Mutating a nanobody against a Microbacteriaceae nucleotidyltransferase

Target, the nucleotidyltransferase: MMLHDRVAVWLDERGVPRRLVYAGERYRVSDAPTVLPATPINEWTMHPTAGLGGGWRFQATTITGDCRVFDVRLDSARNEWVLVGTYE

Starting nanobody, numbered sequentially along the chain: QVQLVESGGGLVQAGGSLRLSCAASGSISSIAMMGWYRQAPGKERELVAAIDTEDGETYYADSVKGRFTISRDNAKNTVYLQMNSLKPEDTAVYYCAALGIVTLGQYWGQGTQVTVSS

Backbone model:
């Protein structure tokens, strides 16, 4: 299921992610972010996914060289970014 | 509570300059990004300039490149926006924004009015 940790995302002047804060670590986006497909919603899952809209996939790297892929979505009801997946 | 306090706005003639300041206070223990957004009447809020507090990398909207400079006081959680060669289309409310690391989230100031007369 997609509803997981909160993250903070900084978008550039064109609305594209460039920085992420996750678990007390700051990450610099290190690739060209891509838009995630919309999450299907049905009446049985509407409560857990309510307010999750546009999302992004990107690679991001800490200053120490730790590199991960992040999938994030905006919880529009709370105006907060949520981590929906992360991969090494 | 986290507070961002802007200052330095006002009325200025076209071609003039202003310097905005934004100081972060309260419970922010560290900040990853700081910057400035603006919103003119009838328009969406747009990013003007931002600075990464770790490596100092800066970002500017195309409309302000070469005219505005963002800088940071490395001893404080304070940023400045030097606005030169101001144009009437720069008229807007300017908001400071910050991305918190420990107190996770994006924080906003109350805004300061900049008015550029022709």
């Amino acid at each position: 299921m997609m509803l997981h940790d909160r993250v903070a995302v900084w978008l550039d002047e064109r609305g594209v992610p460039r920085r992420l804060v996750y678990a007390g670590e700051r990450y610099r986006v290190s690739d060209a972010p891509t838009v995630l497909p919309a999450t299907p919603i049905n009446e049985w899952t509407m409560h857990p996914t309510a307010g999750l809209g546009g999302g992004w996939r990107f690679q991001a790297t800490t200053i120490t060289g730790d590199c991960r892929v992040f999938d994030v979505r905006l919880d529009s009801a709370r105006n907060e970014w949520v981590l929906v997946g992360t991969y090494e | 509570q986290v507070q961002l306090v802007e200052s330095g706005g006002g009325l200025v003639q076209a071609g003039g300059s202003l310097r905005l300041s934004c100081a972060a206070s309260g419970s922010i223990s560290s900040i990853a990004m700081m910057g400035w957004y603006r919103q003119a009447p009838g328009k969406e809020r747009e990013l003007v300039a931002a600075i990464d507090t770790e490596d100092g990398e800066t970002y500017y909207a195309d409309s302000v490149k070469g005219r505005f400079t963002i800088s940071r006081d490395n001893a404080k959680n304070t940023v400045y926006l030097q606005m030169n060669s101001l144009k009437p289309e720069d008229t807007a409310v300017y908001y400071c924004a910050a991305l918190g690391i420990v107190t996770l989230g994006q924080y906003w100031g109350q805004g300061t009015q900049v008015t550029v007369s022709s």

All structures and outcomes here come from computer prediction, and none was measured in a binding experiment.

The first variant was D52G+L99A. The binder's Asp52, in CDR2, formed a salt bridge with target Arg19, and its Leu99, in CDR3, rested against target Ala8 and Trp10. The variant came out far behind the starting design in the prediction and could not be placed reliably on the target. Losing either the charge pair or the hydrophobic contact could have been responsible. The starting design remained the reference.

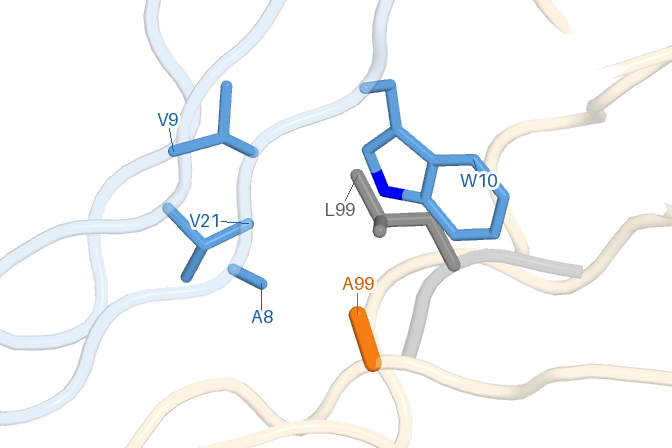
L99A beside target Ala8, Val9, Trp10 and Val21, with the old side chain in gray, the new one in orange and target residues in blue. In every panel, a dashed line is a polar contact in that particular model; the text follows the consensus of the predictions, so the two can differ.

I31V+I101T changed CDR1 Ile31, whose backbone hydrogen-bonded to target Arg26, and CDR3 Ile101, which touched target Val21 and Gly24. This variant was predicted to bind better and became the reference. Val31 only grazed Arg26, while Thr101 kept the Val21 contact and reached Arg26. A small polar side chain may suit that spot beside an arginine, though this comparison could not divide the credit.

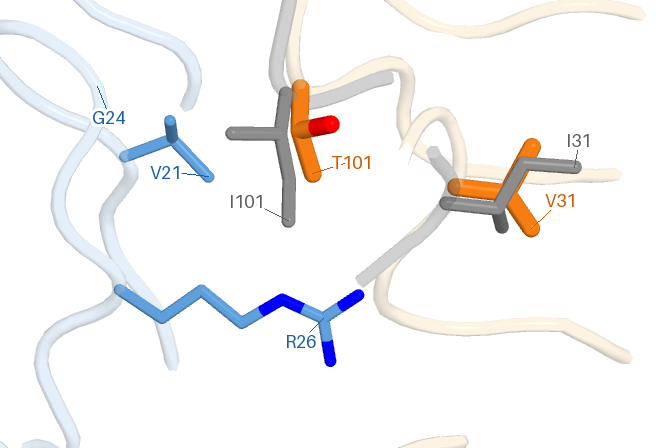
I101T and I31V with target Val21, Gly24 and Arg26.

In M33D+D55R, CDR1 Met33 had been lying against target Trp10 and Arg19, and CDR2 Asp55 had been salt-bridged to target Arg19 and Arg28. The result was far inferior by the score, with no dependable binding mode. Arg55 would bring a positive charge up to the target's arginines, and Asp33 would put a charge against the tryptophan ring, so both were suspects.

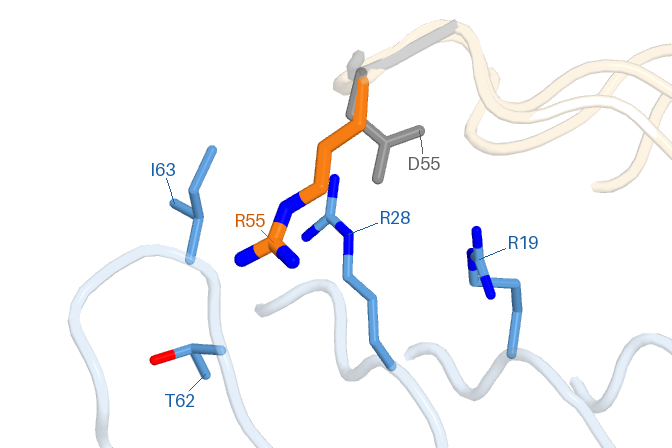
D55R, laid onto the earlier design's pose, with target Arg19, Arg28, Thr62 and Ile63.

E54D shortened the CDR2 glutamate that lay along target Arg26 and Ile63 and paired with Arg28. Predicted binding was far worse, and the nanobody's placement became uncertain. Since the charge was unchanged, the site probably needed glutamate's reach or the packing of its extra methylene.

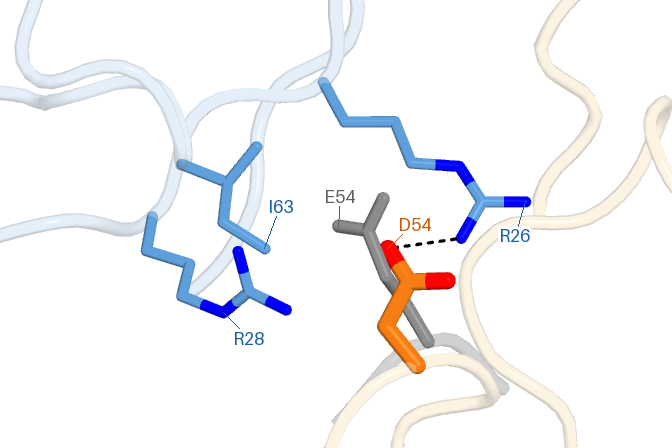
E54D with target Arg26, Arg28 and Ile63.

D55E made the opposite swap next door, lengthening the aspartate that bridged target Arg19 and Arg28. It fell far behind the reference in the prediction, without a trustworthy complex. Taken with E54D, this suggested that each carboxylate had to sit at a particular distance from the loop, and that negative charge alone was not enough.

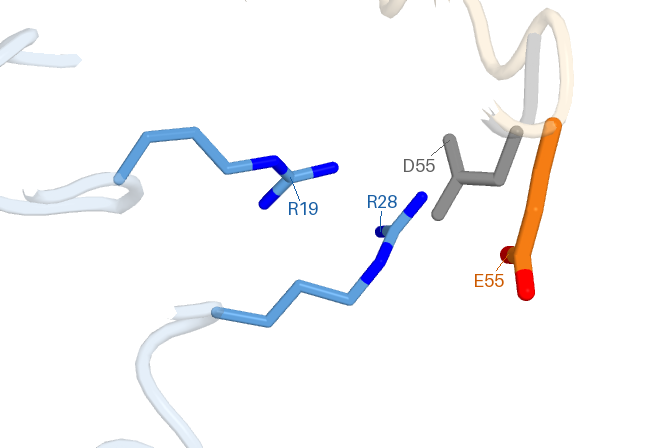
D55E with target Arg19 and Arg28.

Next came Y59N+L99E. CDR2 Tyr59 touched target Trp10, Asp12 and Arg18 and hydrogen-bonded to Arg19, while binder Leu99 contacted target Ala8. The pair was predicted to bind far worse, and no clear docking emerged. Both mutations replaced nonpolar surface with polar groups, which are costly to bury without partners, and either may have done the damage.

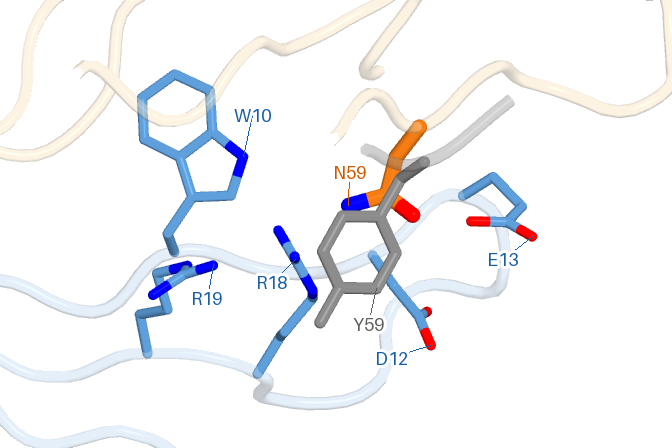
Y59N with target Trp10, Asp12, Glu13, Arg18 and Arg19.

A50L enlarged a CDR2 alanine that sat against target Trp10. By the score it was far inferior, and its position on the target was unresolved. Leucine normally goes well with an aromatic ring, so the likely problem was lack of room.

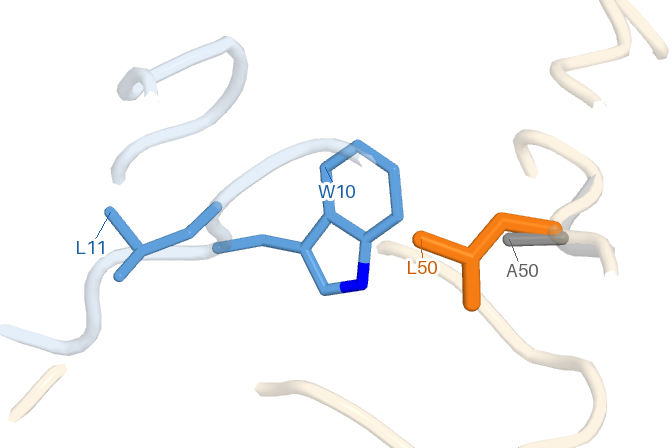
A50L, laid onto the earlier design's pose, with target Trp10 and Leu11.

D55R+Y59G combined a charge reversal at the binder's link to target Arg19 and Arg28 with removal of the tyrosine that covered target Trp10, Asp12 and Arg18. The prediction put it far behind and gave no convincing complex. Repulsion from the arginines was plausible, as was the gap left by glycine, and the two could not be separated.

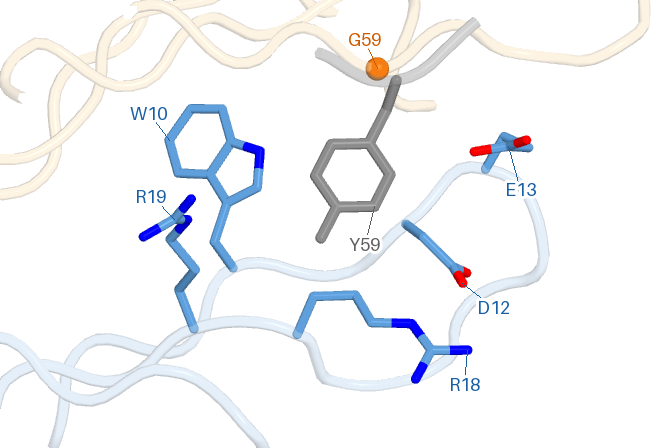
Y59G with target Trp10, Asp12, Glu13, Arg18 and Arg19.

Y59I replaced that same tyrosine, with its contacts to target Trp10, Asp12 and Arg18 and its hydrogen bond to Arg19. This variant came out ahead in the prediction and became the reference. Ile59 touched only Asp12 and Arg18, so the hydrogen bond was apparently dispensable. Elsewhere, the binder's Ser29 backbone and Ala32 engaged target Arg26, and framework Tyr37 met target Trp10 as framework Leu47 left it. Binder Lys65 also lost a like-charge approach to target Arg14. The gain may have come from this resettling, with isoleucine still supplying nonpolar bulk.

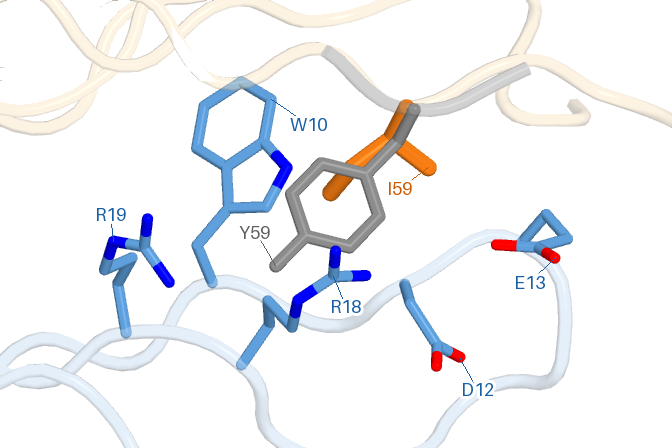
Y59I with target Trp10, Asp12, Glu13, Arg18 and Arg19.

D52Y+L104Q altered binder Asp52, by then paired with target Arg19 and Arg28, and CDR3 Leu104, which nestled among target Arg6, Val7, Ala8 and Val21. Binding was predicted to be far worse, with no reliable arrangement of the two proteins. Tyrosine could not replace the salt bridges and glutamine probably suited the largely hydrophobic patch poorly, but neither was tried alone.

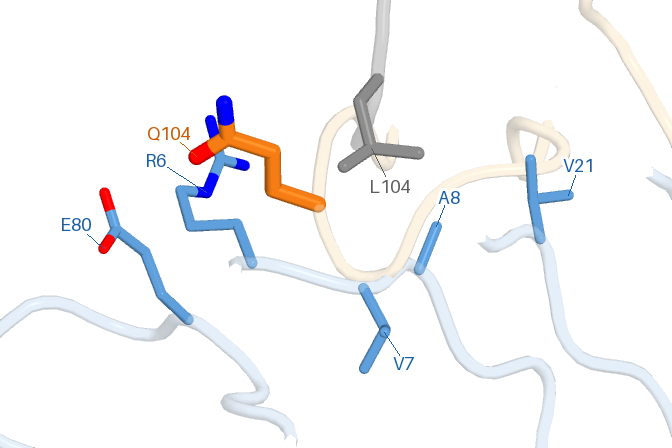
L104Q, laid onto the earlier design's pose, with target Arg6, Val7, Ala8, Val21 and Glu80.

T103S trimmed a CDR3 threonine that had no consistent contact with the target. It finished about level with the reference in the prediction and was not kept. Ser103 made no lasting contact either, so the missing methyl group probably mattered little.

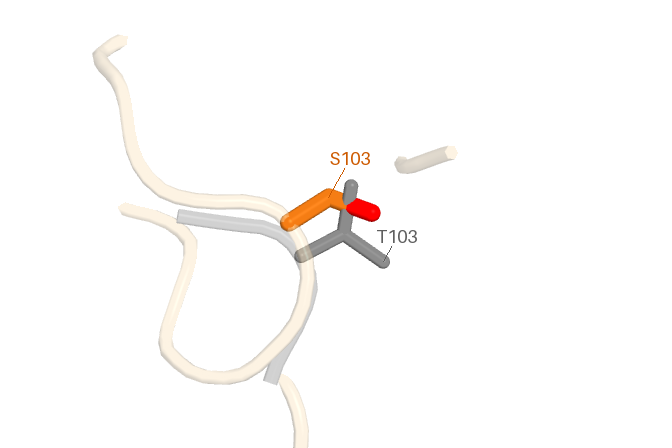
T103S, with no target residue close enough to be drawn.

A32G+M33I changed neighbors in CDR1, where Ala32 touched target Arg26 and Met33 touched target Trp10 and Arg19. The variant was far inferior by the score and lacked a well-defined binding mode. Glycine may have loosened the loop, or branched isoleucine may have failed to fit where flexible methionine did.

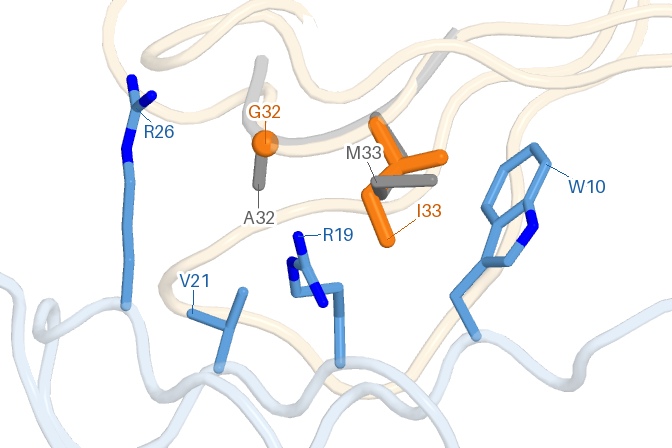
M33I and A32G, laid onto the earlier design's pose, with target Trp10, Arg19, Val21 and Arg26.

M33D+E54D put aspartate in place of both the methionine against target Trp10 and Arg19 and the glutamate reaching target Arg28 and Ile63. It landed far behind in the prediction, its docking uncertain. E54D alone had done as badly in an earlier reference, so this said little about Asp33.

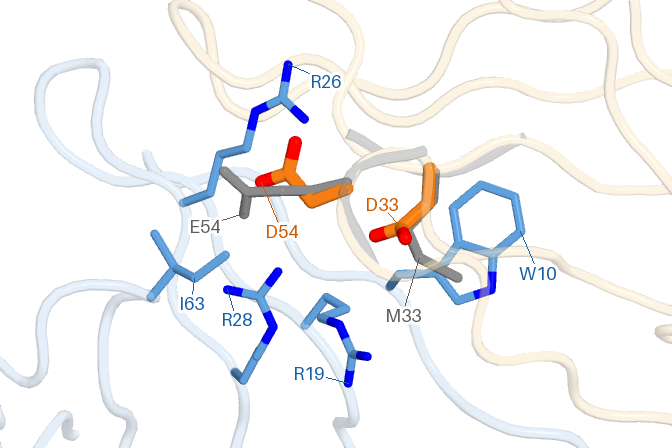
M33D and E54D, laid onto the earlier design's pose, with target Trp10, Arg19, Arg26, Arg28 and Ile63.

In S30T+A97L, CDR1 Ser30 had only brushed target Arg26, while CDR3 Ala97 had sat against target Trp10. This variant was predicted to bind far worse and could not be positioned with confidence. Crowding of Trp10 by leucine would echo A50L, although a contribution from Thr30 could not be excluded.

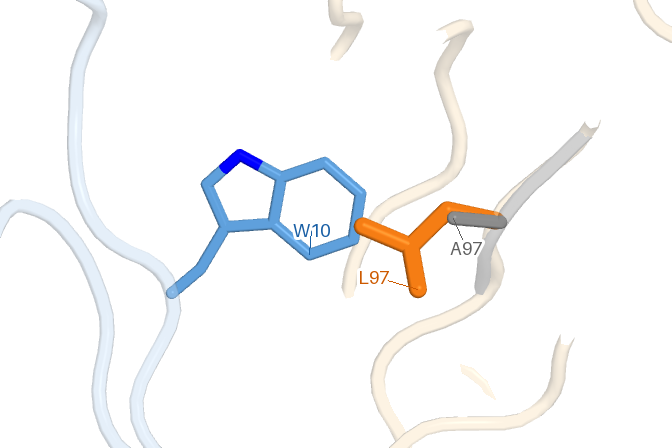
A97L, laid onto the earlier design's pose, with target Trp10.

V31I restored the original CDR1 isoleucine in place of a valine that scarcely reached target Arg26. It came out behind in the prediction. Ile31 regained its backbone hydrogen bond to Arg26, so the contacts did not explain the loss. The comparison did isolate a preference for valine in this background, and Val31 stayed.

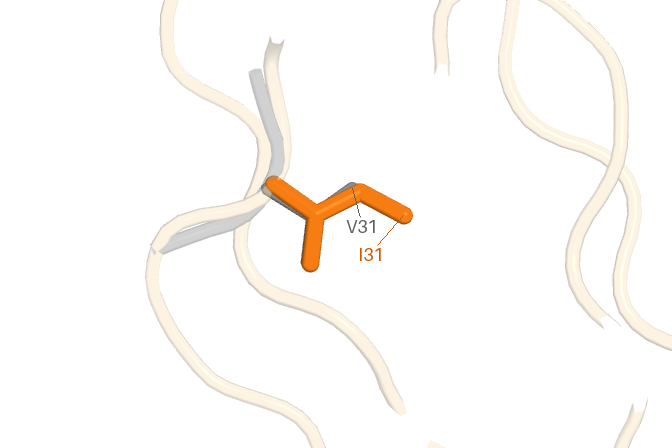
V31I, with no target residue close enough to be drawn.

E54Y+G100Q replaced the binder glutamate that paired with target Arg28 and touched Ile63, along with CDR3 Gly100, which lightly contacted target Ala8 and Val21. The score marked it as far inferior, and no credible complex formed. Losing the well-placed carboxylate would fit the E54D result, though the effect of Gln100 was unknown.

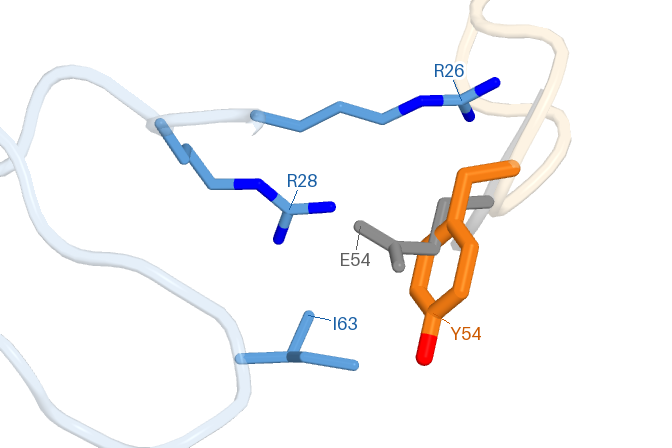
E54Y with target Arg26, Arg28 and Ile63.

A32P+A50Q changed the binder alanines lying against target Arg26 and Trp10, respectively. Predicted binding was far worse, and the orientation on the target was unclear. Proline restricts the backbone and removes its amide hydrogen, which could have disturbed CDR1. Glutamine, like leucine before it, may have been too large at position 50.

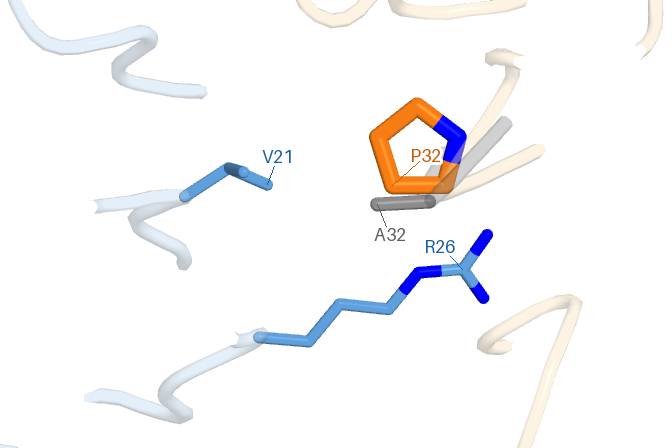
A32P with target Val21 and Arg26.

M33E changed only the binder methionine that lay against target Trp10 and Arg19. It ended far behind in the prediction, with no reliable placement. Although glutamate might have paired with Arg19, a carboxylate was probably a poor substitute for methionine's flexible, nonpolar cover on the tryptophan. Every variant lacking Met33 fared badly, but this one isolated the position.

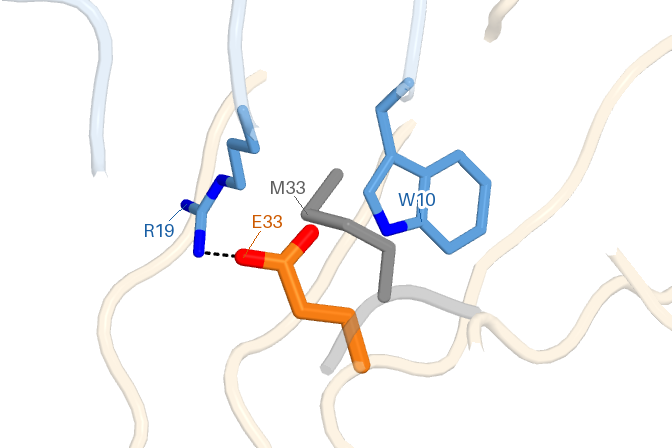
M33E with target Trp10 and Arg19.

I59W+G100D replaced binder Ile59, which touched target Asp12 and Arg18, and binder Gly100, which skimmed target Ala8 and Val21. The variant was superior by the score and became the reference. Trp59 lay against target Trp10, Arg18 and Arg19, while Asp100 had no persistent contact. Target Arg26 gained a salt bridge from binder Asp52 and a backbone hydrogen bond from Ala32, losing the one from Ser29. Binder Leu47 returned to target Trp10 as Tyr37 left, and Asp52 stopped packing against Arg19 but kept their salt bridge. A broad indole ring suits aromatic and arginine neighbors, making Trp59 a plausible source of the gain, but it was never separated from Asp100.

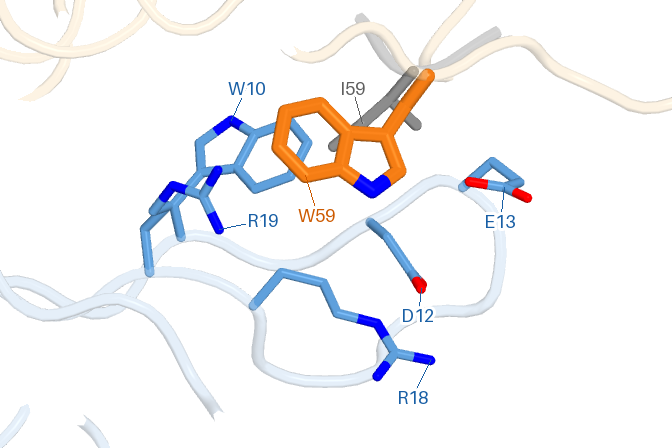
I59W with target Trp10, Asp12, Glu13, Arg18 and Arg19.

That variant was the best overall. It carried I31V+Y59W+G100D+I101T and was predicted to bind far better than the starting nanobody, with a confidently modelled interface.

Final sequence: QVQLVESGGGLVQAGGSLRLSCAASGSISSVAMMGWYRQAPGKERELVAAIDTEDGETWYADSVKGRFTISRDNAKNTVYLQMNSLKPEDTAVYYCAALDTVTLGQYWGQGTQVTVSS

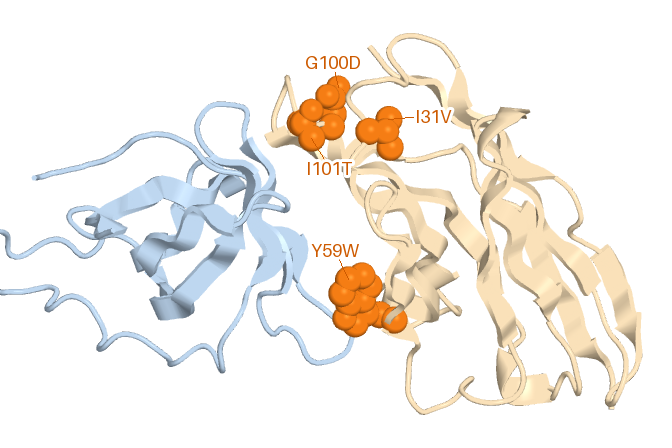
The final complex, with the target in pale blue, the binder in pale orange and side chains that differ from the start as orange spheres.

The predictions favor a binder that meets the target's Arg19, Arg26 and Arg28 with precisely placed acids. In this nanobody those were CDR2 Asp52, Glu54, Asp55 and Glu57, supported by hydrogen bonds to Arg26 from Thr53 and the Ala32 backbone. Length mattered as well as charge, with glutamate preferred at 54 and aspartate at 55.

Around target Trp10, the predictions favor a close nonpolar fit from binder Met33, Leu47 and a small Ala50, with a sizable hydrophobic residue at 59, where tryptophan featured in the best design. In CDR3, Leu99 and Leu104 covered the patch around target Ala8, and Thr101 spanned target Val21 and Arg26, though none of these was tested singly. Valine was favored over isoleucine at binder position 31, and position 103 tolerated serine. The changes to avoid, going by the predictions, are resizing or removing the CDR2 acids, putting a charge at 33, and enlarging the alanine at 50, and probably the one at 97, against the target's tryptophan.